Fitting a helical minibinder to Paenibacillus adenylate kinase

A tyrosine stands at the middle of a largely helical site on our target, a Paenibacillus protein of the adenylate kinase family. Around its ring, nonpolar patches alternate with polar and charged side chains.

The target sequence: MNRQLMKDTIQMLEQELPPLAGIRITAGSDERYLSDMARTLDAYDMTAQERRVLLGCYWLLRQAMRTHHHVPQDERLAGKAVLDGDFLLSLYYQFAARHGLTELIADMATVNKRIQIRRAEGKGTETELHRQMSRFLMKRYKQVAYEVI

The starting binder, 94 residues long: DEILELILSFFFFFIKFLMEVLDEISKQSDEEQEEVIDEVVDVFKIIFKERFKILGKLFGGDGDKDDEDEAEDKFQKLLDEMREKYKKDLKEKK

In silico complex, binder last:
Amino acid sequence: MNRQLMKDTIQMLEQELPPLAGIRITAGSDERYLSDMARTLDAYDMTAQERRVLLGCYWLLRQAMRTHHHVPQDERLAGKAVLDGDFLLSLYYQFAARHGLTELIADMATVNKRIQIRRAEGKGTETELHRQMSRFLMKRYKQVAYEVI
Amino acid sequence: DEILELILSFFFFFIKFLMEVLDEISKQSDEEQEEVIDEVVDVFKIIFKERFKILGKLFGGDGDKDDEDEAEDKFQKLLDEMREKYKKDLKEKK
Repeated sequence: MNRQLMKDTIQMLEQELPPLAGIRITAGSDERYLSDMARTLDAYDMTAQERRVLLGCYWLLRQAMRTHHHVPQDERLAGKAVLDGDFLLSLYYQFAARHGLTELIADMATVNKRIQIRRAEGKGTETELHRQMSRFLMKRYKQVAYEVI
Repeated sequence: DEILELILSFFFFFIKFLMEVLDEISKQSDEEQEEVIDEVVDVFKIIFKERFKILGKLFGGDGDKDDEDEAEDKFQKLLDEMREKYKKDLKEKK
């Protein structure tokens, strides 16, 4: 279930977003975070398309943060890593806006600004993306109904 | 040289991305569109400011501080003009 959603989501991102030289969308060390978000999405009533789009938004934000968090000390490699993270963040905005998720963009803005301003260690922000996405989901989608029986 | 090409590709592609994003926002519900435009432009302005700092370090032995500041200022003004244009276009739809 979660593996199929993740597979479908990466296919969607690769089909809809421009291929940039040297930047590939991967789970990497974020696989647990992506699986946790896919599980969180399961709690809400939404279409398969909406699940892929929302997980895709989270995936792009997660990889951008990871890329900015793991900047090499070598100055040339550091510059590339920072720019790669910026391209991933830009892809998030493009993808979210293309799919009509302007309310998500607004709700995530404070966390995204904090990540960019600090550039820093990111340890305090690792759970912030998931938490803020969950708040958005709770405001905009119905949870799956309980079994009354 | 290779880093310079990456940086130039970044700026051109980034402006194209921003235009596409603002175009899509303009197509959506207009209830919070101005707020969303402001937030997106603010993030992009922060990103470009950070990247001009990186550019200064990478070319630091050759770059004049005043030239780098002038280039950043022109780019920040471009982003402000894009913000104003899209907000003005939204108001004209009413």

That tyrosine is target Tyr93, and the binder's first two helices meet over it. Each step mutates the template, meaning the best design so far. All structures and changes in binding here are computed predictions, with no measurement to confirm them.

1. What happens with glutamate in place of Leu6, in the binder's first helix? Predicted binding is about the same. The leucine rests against target Lys80, whereas the glutamate finds no lasting partner, despite its complementary charge. That peripheral contact seems dispensable, and the template stays as it is.

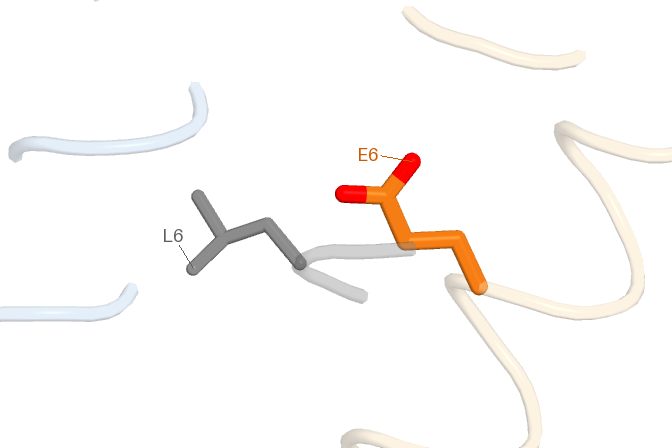
Glutamate (new, orange) in place of Leu6 (old, gray), with the old binder laid onto the new pose; target residues, otherwise blue, are too distant to draw. Here and below, any dashes link polar atoms that lie close in one sampled model; only those that persist from model to model count as bonds in the text.

2. How about tyrosine in place of Leu6, with glutamate in place of Val43 and asparagine in place of Ile47 in the second helix? The set is expected to hurt and is dropped. In the template, Val43 touches target Tyr93 and Lys113, and Ile47 touches target Gln116. The variant cannot be placed reliably. Burying polar groups here may cost them their water without compensation, but no single mutation can be blamed.

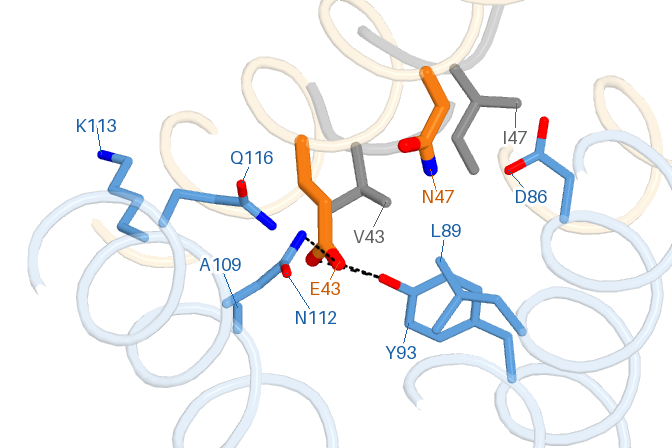
Glutamate in place of Val43 and asparagine in place of Ile47, with target Tyr93, Lys113 and Gln116.

3. What does glutamine in place of Glu39 do in the second helix? By the model, the binder is about as likely to bind as before. Packing on target Ala109 persists, and the salt bridge to target Lys113 becomes a hydrogen bond. The negative charge therefore looks unnecessary, though the template is unchanged.

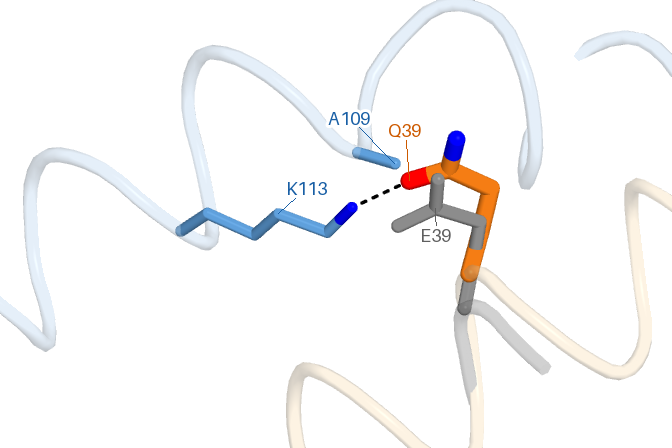
Glutamine in place of Glu39, beside target Ala109 and Lys113.

4. Suppose we put valine in place of Ile3, phenylalanine in place of Leu6 and glutamate in place of Val40? This is predicted to weaken binding, and none is kept. The first two positions originally touch target Arg76 and Lys80, while Val40 lies against target Tyr93. No dependable pose emerges, so we can only infer that a carboxylate is a poor substitute for a nonpolar group against that ring.

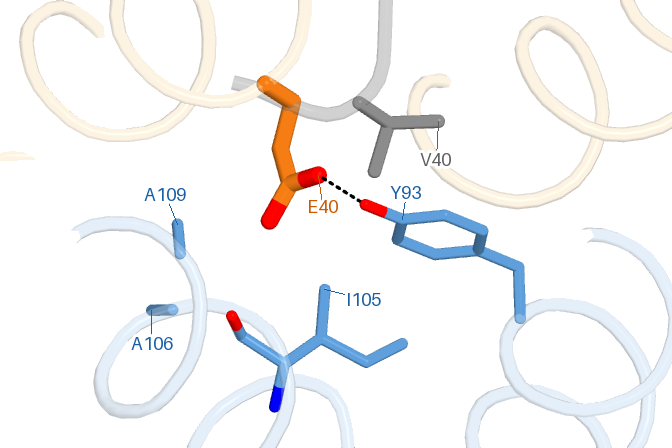
Glutamate in place of Val40, with target Tyr93, Ile105, Ala106 and Ala109.

5. And threonine in place of Phe44, one helical turn along? It is expected to make little difference, so the template stands. The phenylalanine's contact with target Tyr93 disappears, and threonine makes no steady replacement. Elsewhere, binder Arg51 gains a hydrogen bond to target Gln116, while binder Glu50 loses its salt bridge to target Arg119. Such adjustments may balance out, or the ring may contribute little here.

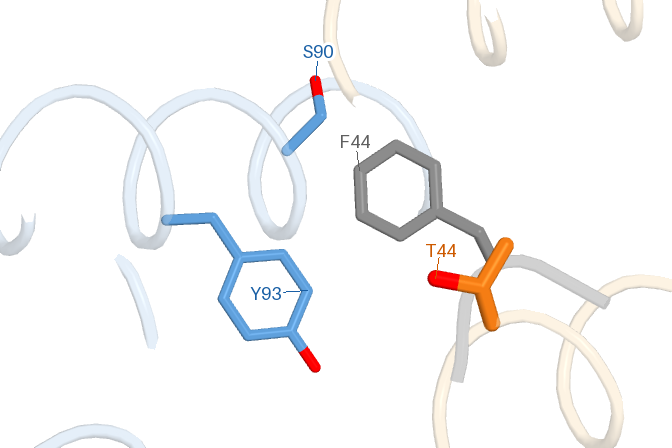
Threonine in place of Phe44, near target Ser90 and Tyr93.

6. What follows from serine in place of Ile25, valine in place of Ile47 and glutamine in place of Glu50? The variant is less likely to bind, by the model, and is set aside. In the template these residues respectively graze target Thr102, lean on target Gln116 and pair with target Arg119. Several small losses could add up, but the new pose is too uncertain to tell.

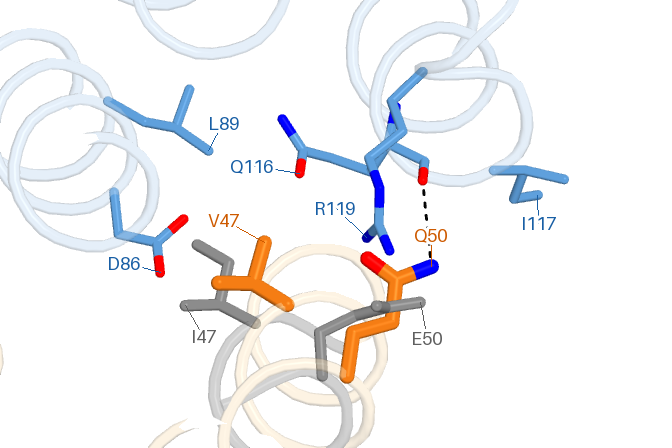
Valine in place of Ile47 and glutamine in place of Glu50, with target Asp86, Gln116 and Arg119.

7. What about phenylalanine in place of Leu6 on its own? Binding is predicted to hold steady, and the template keeps its leucine. The ring settles on target Leu83, where the leucine met target Lys80. Since this mutation is tolerated alone, the loss in step 4 probably involves the other two.

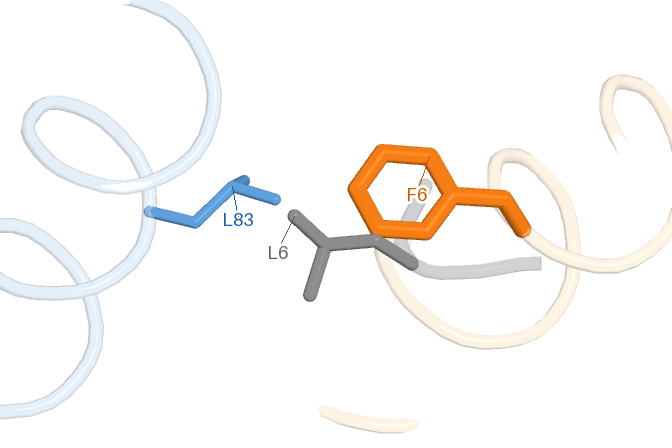
Phenylalanine in place of Leu6 beside target Leu83, with the old binder laid onto the new pose.

8. How does the binder fare with tyrosine in place of Leu6, arginine in place of Glu20 and leucine in place of Ile46? No real change is expected, and nothing carries forward. Tyr6 retains target Lys80 and adds a hydrogen bond to target Asp84. Position 20 still only brushes target Gln94, and Leu46 still meets target Lys113 and Ile117. A hydrogen bond at the rim may earn little because water competes for it.

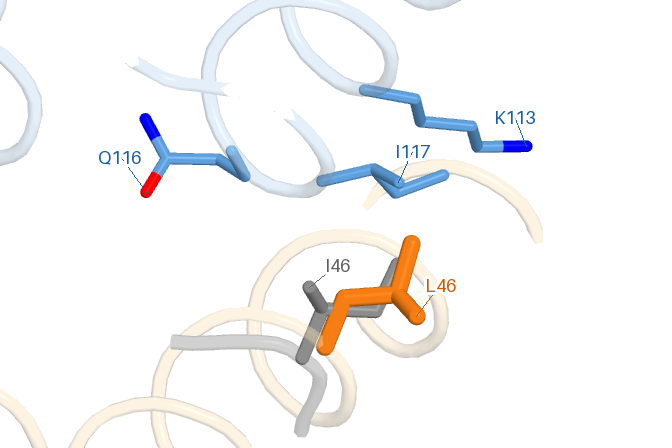
Leucine in place of Ile46, with target Lys113, Gln116 and Ile117.

9. What would you expect from isoleucine in place of Phe17, serine in place of Asp30 and leucine in place of Glu39? Together they are predicted to strengthen binding greatly, and all three enter the template. In the first helix, Phe17 spans target Ser90, Leu91 and Gln94, while the smaller isoleucine keeps Ser90. In the connecting loop, Asp30 has no steady partner, but serine touches target Thr102 and hydrogen bonds to target Glu103. Leu39 keeps target Ala109 and gives up the salt bridge to target Lys113. Binder Gln28 also gains a hydrogen bond to the backbone of target Ala97. Less bulk and less negative charge may let the binder seat more closely, though the credit belongs to the group.

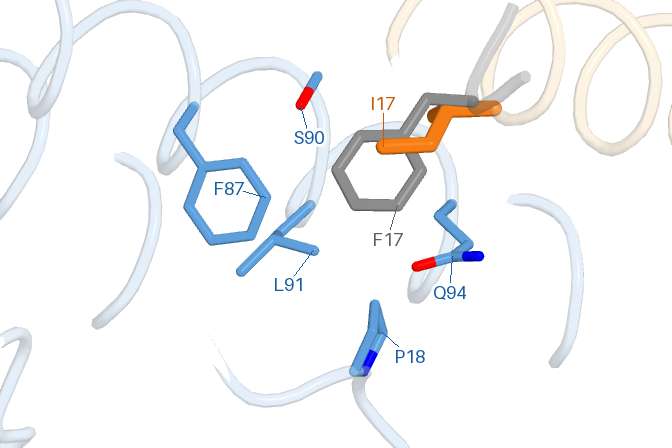
Isoleucine in place of Phe17, among target Phe87, Ser90, Leu91 and Gln94.

10. What comes of aspartate in place of Glu20, in the first helix? This is expected to help, and it joins the template. Both acids hydrogen bond to target Gln94 and form a salt bridge with target Arg98, and aspartate actually loses some packing on Gln94. The contacts alone do not explain the gain. Perhaps the shorter side chain sacrifices less freedom in making the same bonds.

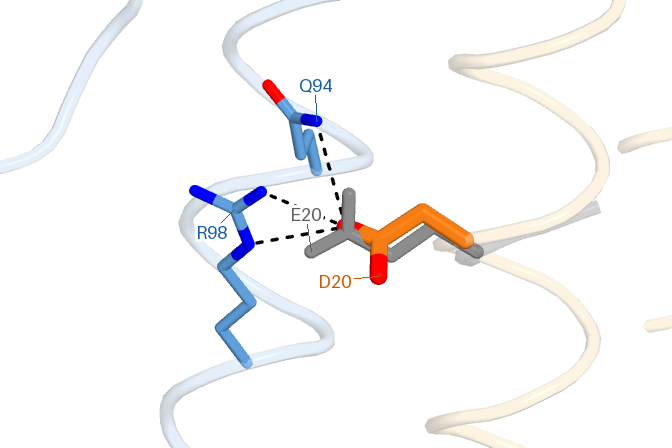
Aspartate in place of Glu20, with target Gln94 and Arg98.

11. Where do alanine in place of Phe10, arginine in place of Gln28 and isoleucine in place of Val43 take us? Predicted binding weakens, so the template stays. Ala10 meets target Leu83, and Ile43 adds target Lys113 and Gln116 to the contact with Tyr93. In the loop, however, arginine loses the glutamine's hydrogen bonds to target Thr102 and reaches the backbone of target Arg98 instead. That exchange may be the cost, although binder Phe14 also leaves target Ser90.

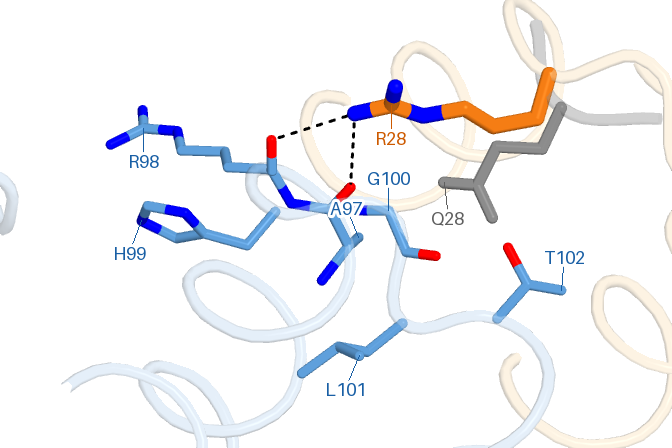
Arginine in place of Gln28, with target Ala97, Arg98, Gly100 and Thr102.

12. What if the second helix takes isoleucine in place of Val36, valine in place of Leu39 and histidine in place of Phe44? By the model, this binder is far less likely to bind, and it is discarded. Val36 nestles among target Thr102, Ile105 and Ala106, but isoleucine retains only Ala106. Val39 still touches target Ala109, and position 44 moves from target Ser90 to Tyr93. The whole pose shifts, and binder Asp20 loses its polar bonds. Crowding at position 36 is one possible cause.

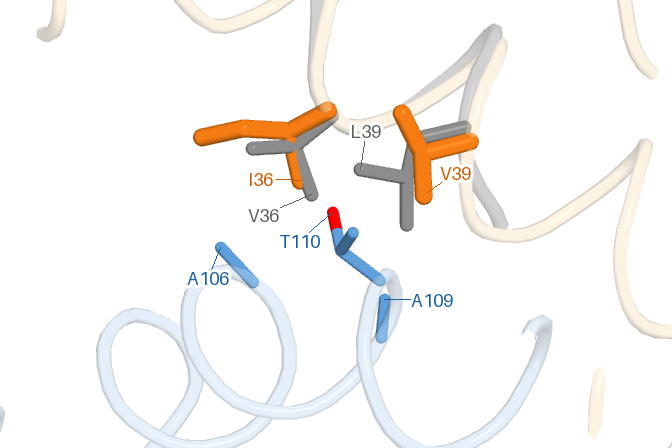
Isoleucine in place of Val36 and valine in place of Leu39 near target Ala106, Ala109 and Thr110, with the old binder laid onto the new pose.

13. How about asparagine in place of Glu24, methionine in place of Gln28 and tryptophan in place of Glu50? The combination is expected to hurt badly and is not kept. In the template, Glu24 lies on target Ala97 and Arg98, and Glu50 has no stable partner. The variant has no trustworthy pose, but methionine cannot reproduce glutamine's side-chain hydrogen bonding. As in step 11, suspicion falls on losing Gln28.

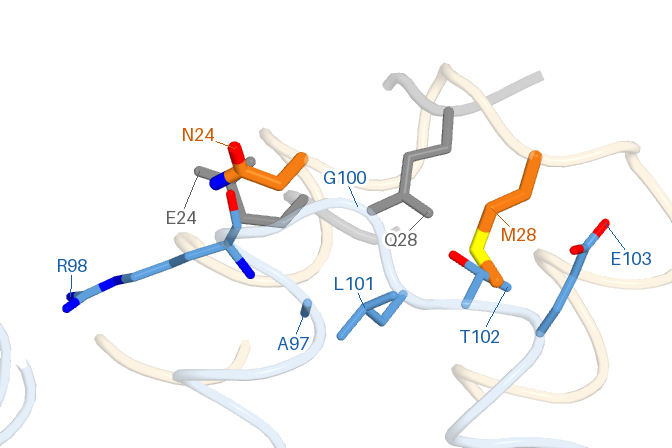
Methionine in place of Gln28 and asparagine in place of Glu24, laid onto the earlier pose near target Ala97, Arg98 and Thr102.

14. What happens with methionine in place of Ile17, isoleucine in place of Glu24 and phenylalanine in place of Leu39? Binding is predicted to weaken sharply, leaving the template as it is. There, Ile17 touches target Phe87, Ser90 and Gln94, and Leu39 covers target Ala109. Longer or bulkier side chains might push the helices off the target, but without a credible pose the cause remains open.

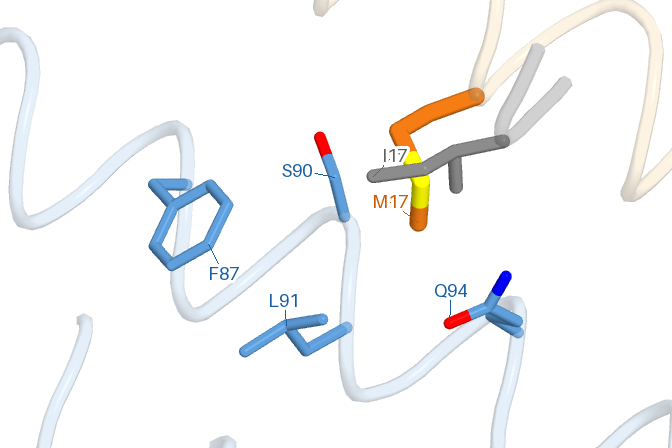
Methionine in place of Ile17, with target Phe87, Ser90, Leu91 and Gln94.

15. And threonine in place of Val21, tryptophan in place of Val43 and asparagine in place of Glu50? This design is more likely to bind, by the model, and becomes the template. Val43 touches only target Tyr93, whereas tryptophan also reaches target Asp86, Leu89 and Gln116 and hydrogen bonds to target Ser90. Thr21 preserves the contacts with target Tyr93 and Gln94, and position 50 remains unengaged. The indole, a broad ring carrying a hydrogen bond donor, plausibly suits this partly polar surface, though it is not tested alone.

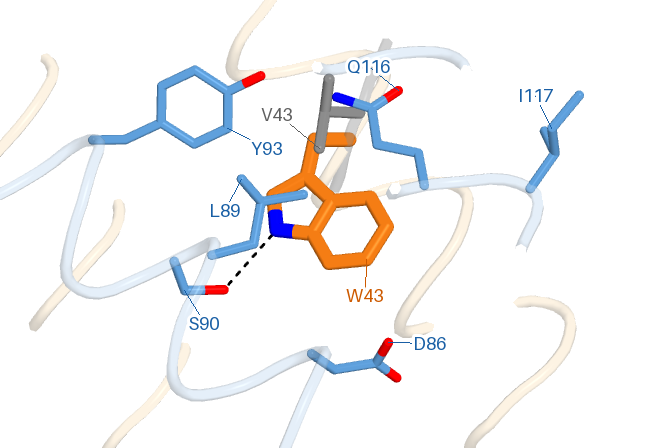
Tryptophan in place of Val43, among target Asp86, Leu89, Ser90, Tyr93 and Gln116.

16. What do histidine in place of Asp1, lysine in place of Glu32 and valine in place of Ile47 bring? Predicted binding hardly moves, and the template is retained. Position 1 makes no steady contact, and Val47 keeps target Asp86. Lys32 replaces a like-charge approach to target Glu103 with salt bridges to target Glu103 and Asp107. That looks attractive, but exposed charge pairs may barely repay the loss of their surrounding water.

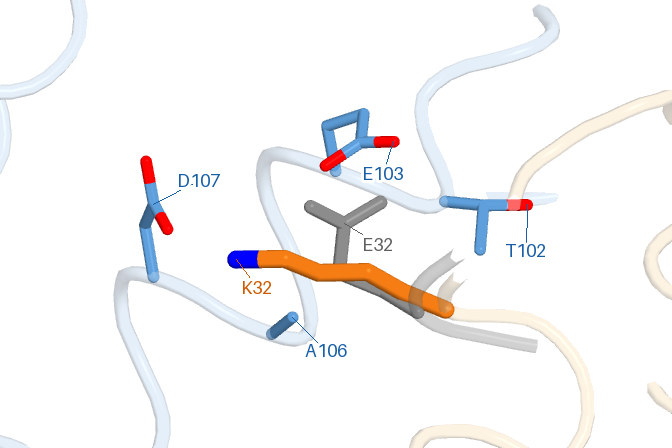
Lysine in place of Glu32, with target Glu103, Ala106 and Asp107.

17. Suppose we put asparagine in place of Glu24, glutamate in place of Asp62 and alanine in place of Glu84? The set is expected to help, and all three are kept. Asn24 lies on target Ala97 and Arg98 just as glutamate does, while binder Ile25 gains contact with that alanine. Binder positions 62, in a loop, and 84, in the third helix, have no steady target contact before or after. The contacts explain little, but the result suggests that Asn24 alone does not account for step 13.

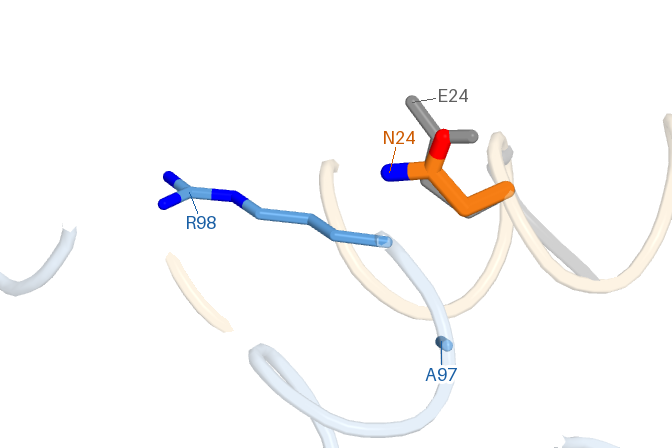
Asparagine in place of Glu24, beside target Ala97 and Arg98.

The best design combines steps 9, 10, 15 and 17. It has a confidently modelled interface and is predicted to bind far better than the start.

Its sequence: DEILELILSFFFFFIKILMDTLDNISKQSSEEQEEVIDLVVDWFKIIFKNRFKILGKLFGGEGDKDDEDEAEDKFQKLLDEMRAKYKKDLKEKK

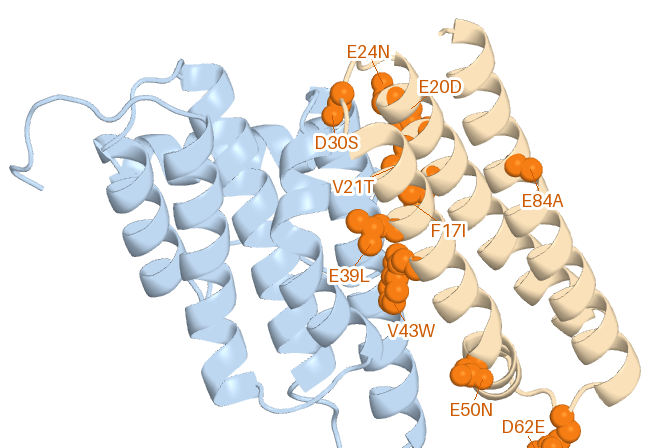
The final complex, with the target pale blue, the binder pale orange and side chains that differ from the start as orange spheres.

So what does this target want from a binder? The predictions favor a largely nonpolar center, with binder Val40 and Trp43 against target Tyr93, the indole also bonding to target Ser90, and binder Phe13, Phe14 and Ile17 covering target Phe87. They favor aliphatic side chains at binder positions 17, 36 and 39, specifically isoleucine, valine and leucine, although those preferences come from grouped mutations.

Around that center, they favor polar groups of suitable reach. The clearest case is binder Asp20, facing target Gln94 and Arg98. In the binder's loop, Gln28 bonds to the backbone of target Ala97 and to target Thr102, with a small, neutral Ser30 nearby. Binder Arg51 pairs with target Asp86, though no step tests it.

The predictions disfavor combinations that put acids at binder positions 40 or 43, replace Gln28, or enlarge Val36 or Leu39. Extra bonds at the rim, from binder positions 6 or 32, bring no evident predicted gain, so preserve the central fit and the loop's hydrogen bonds first.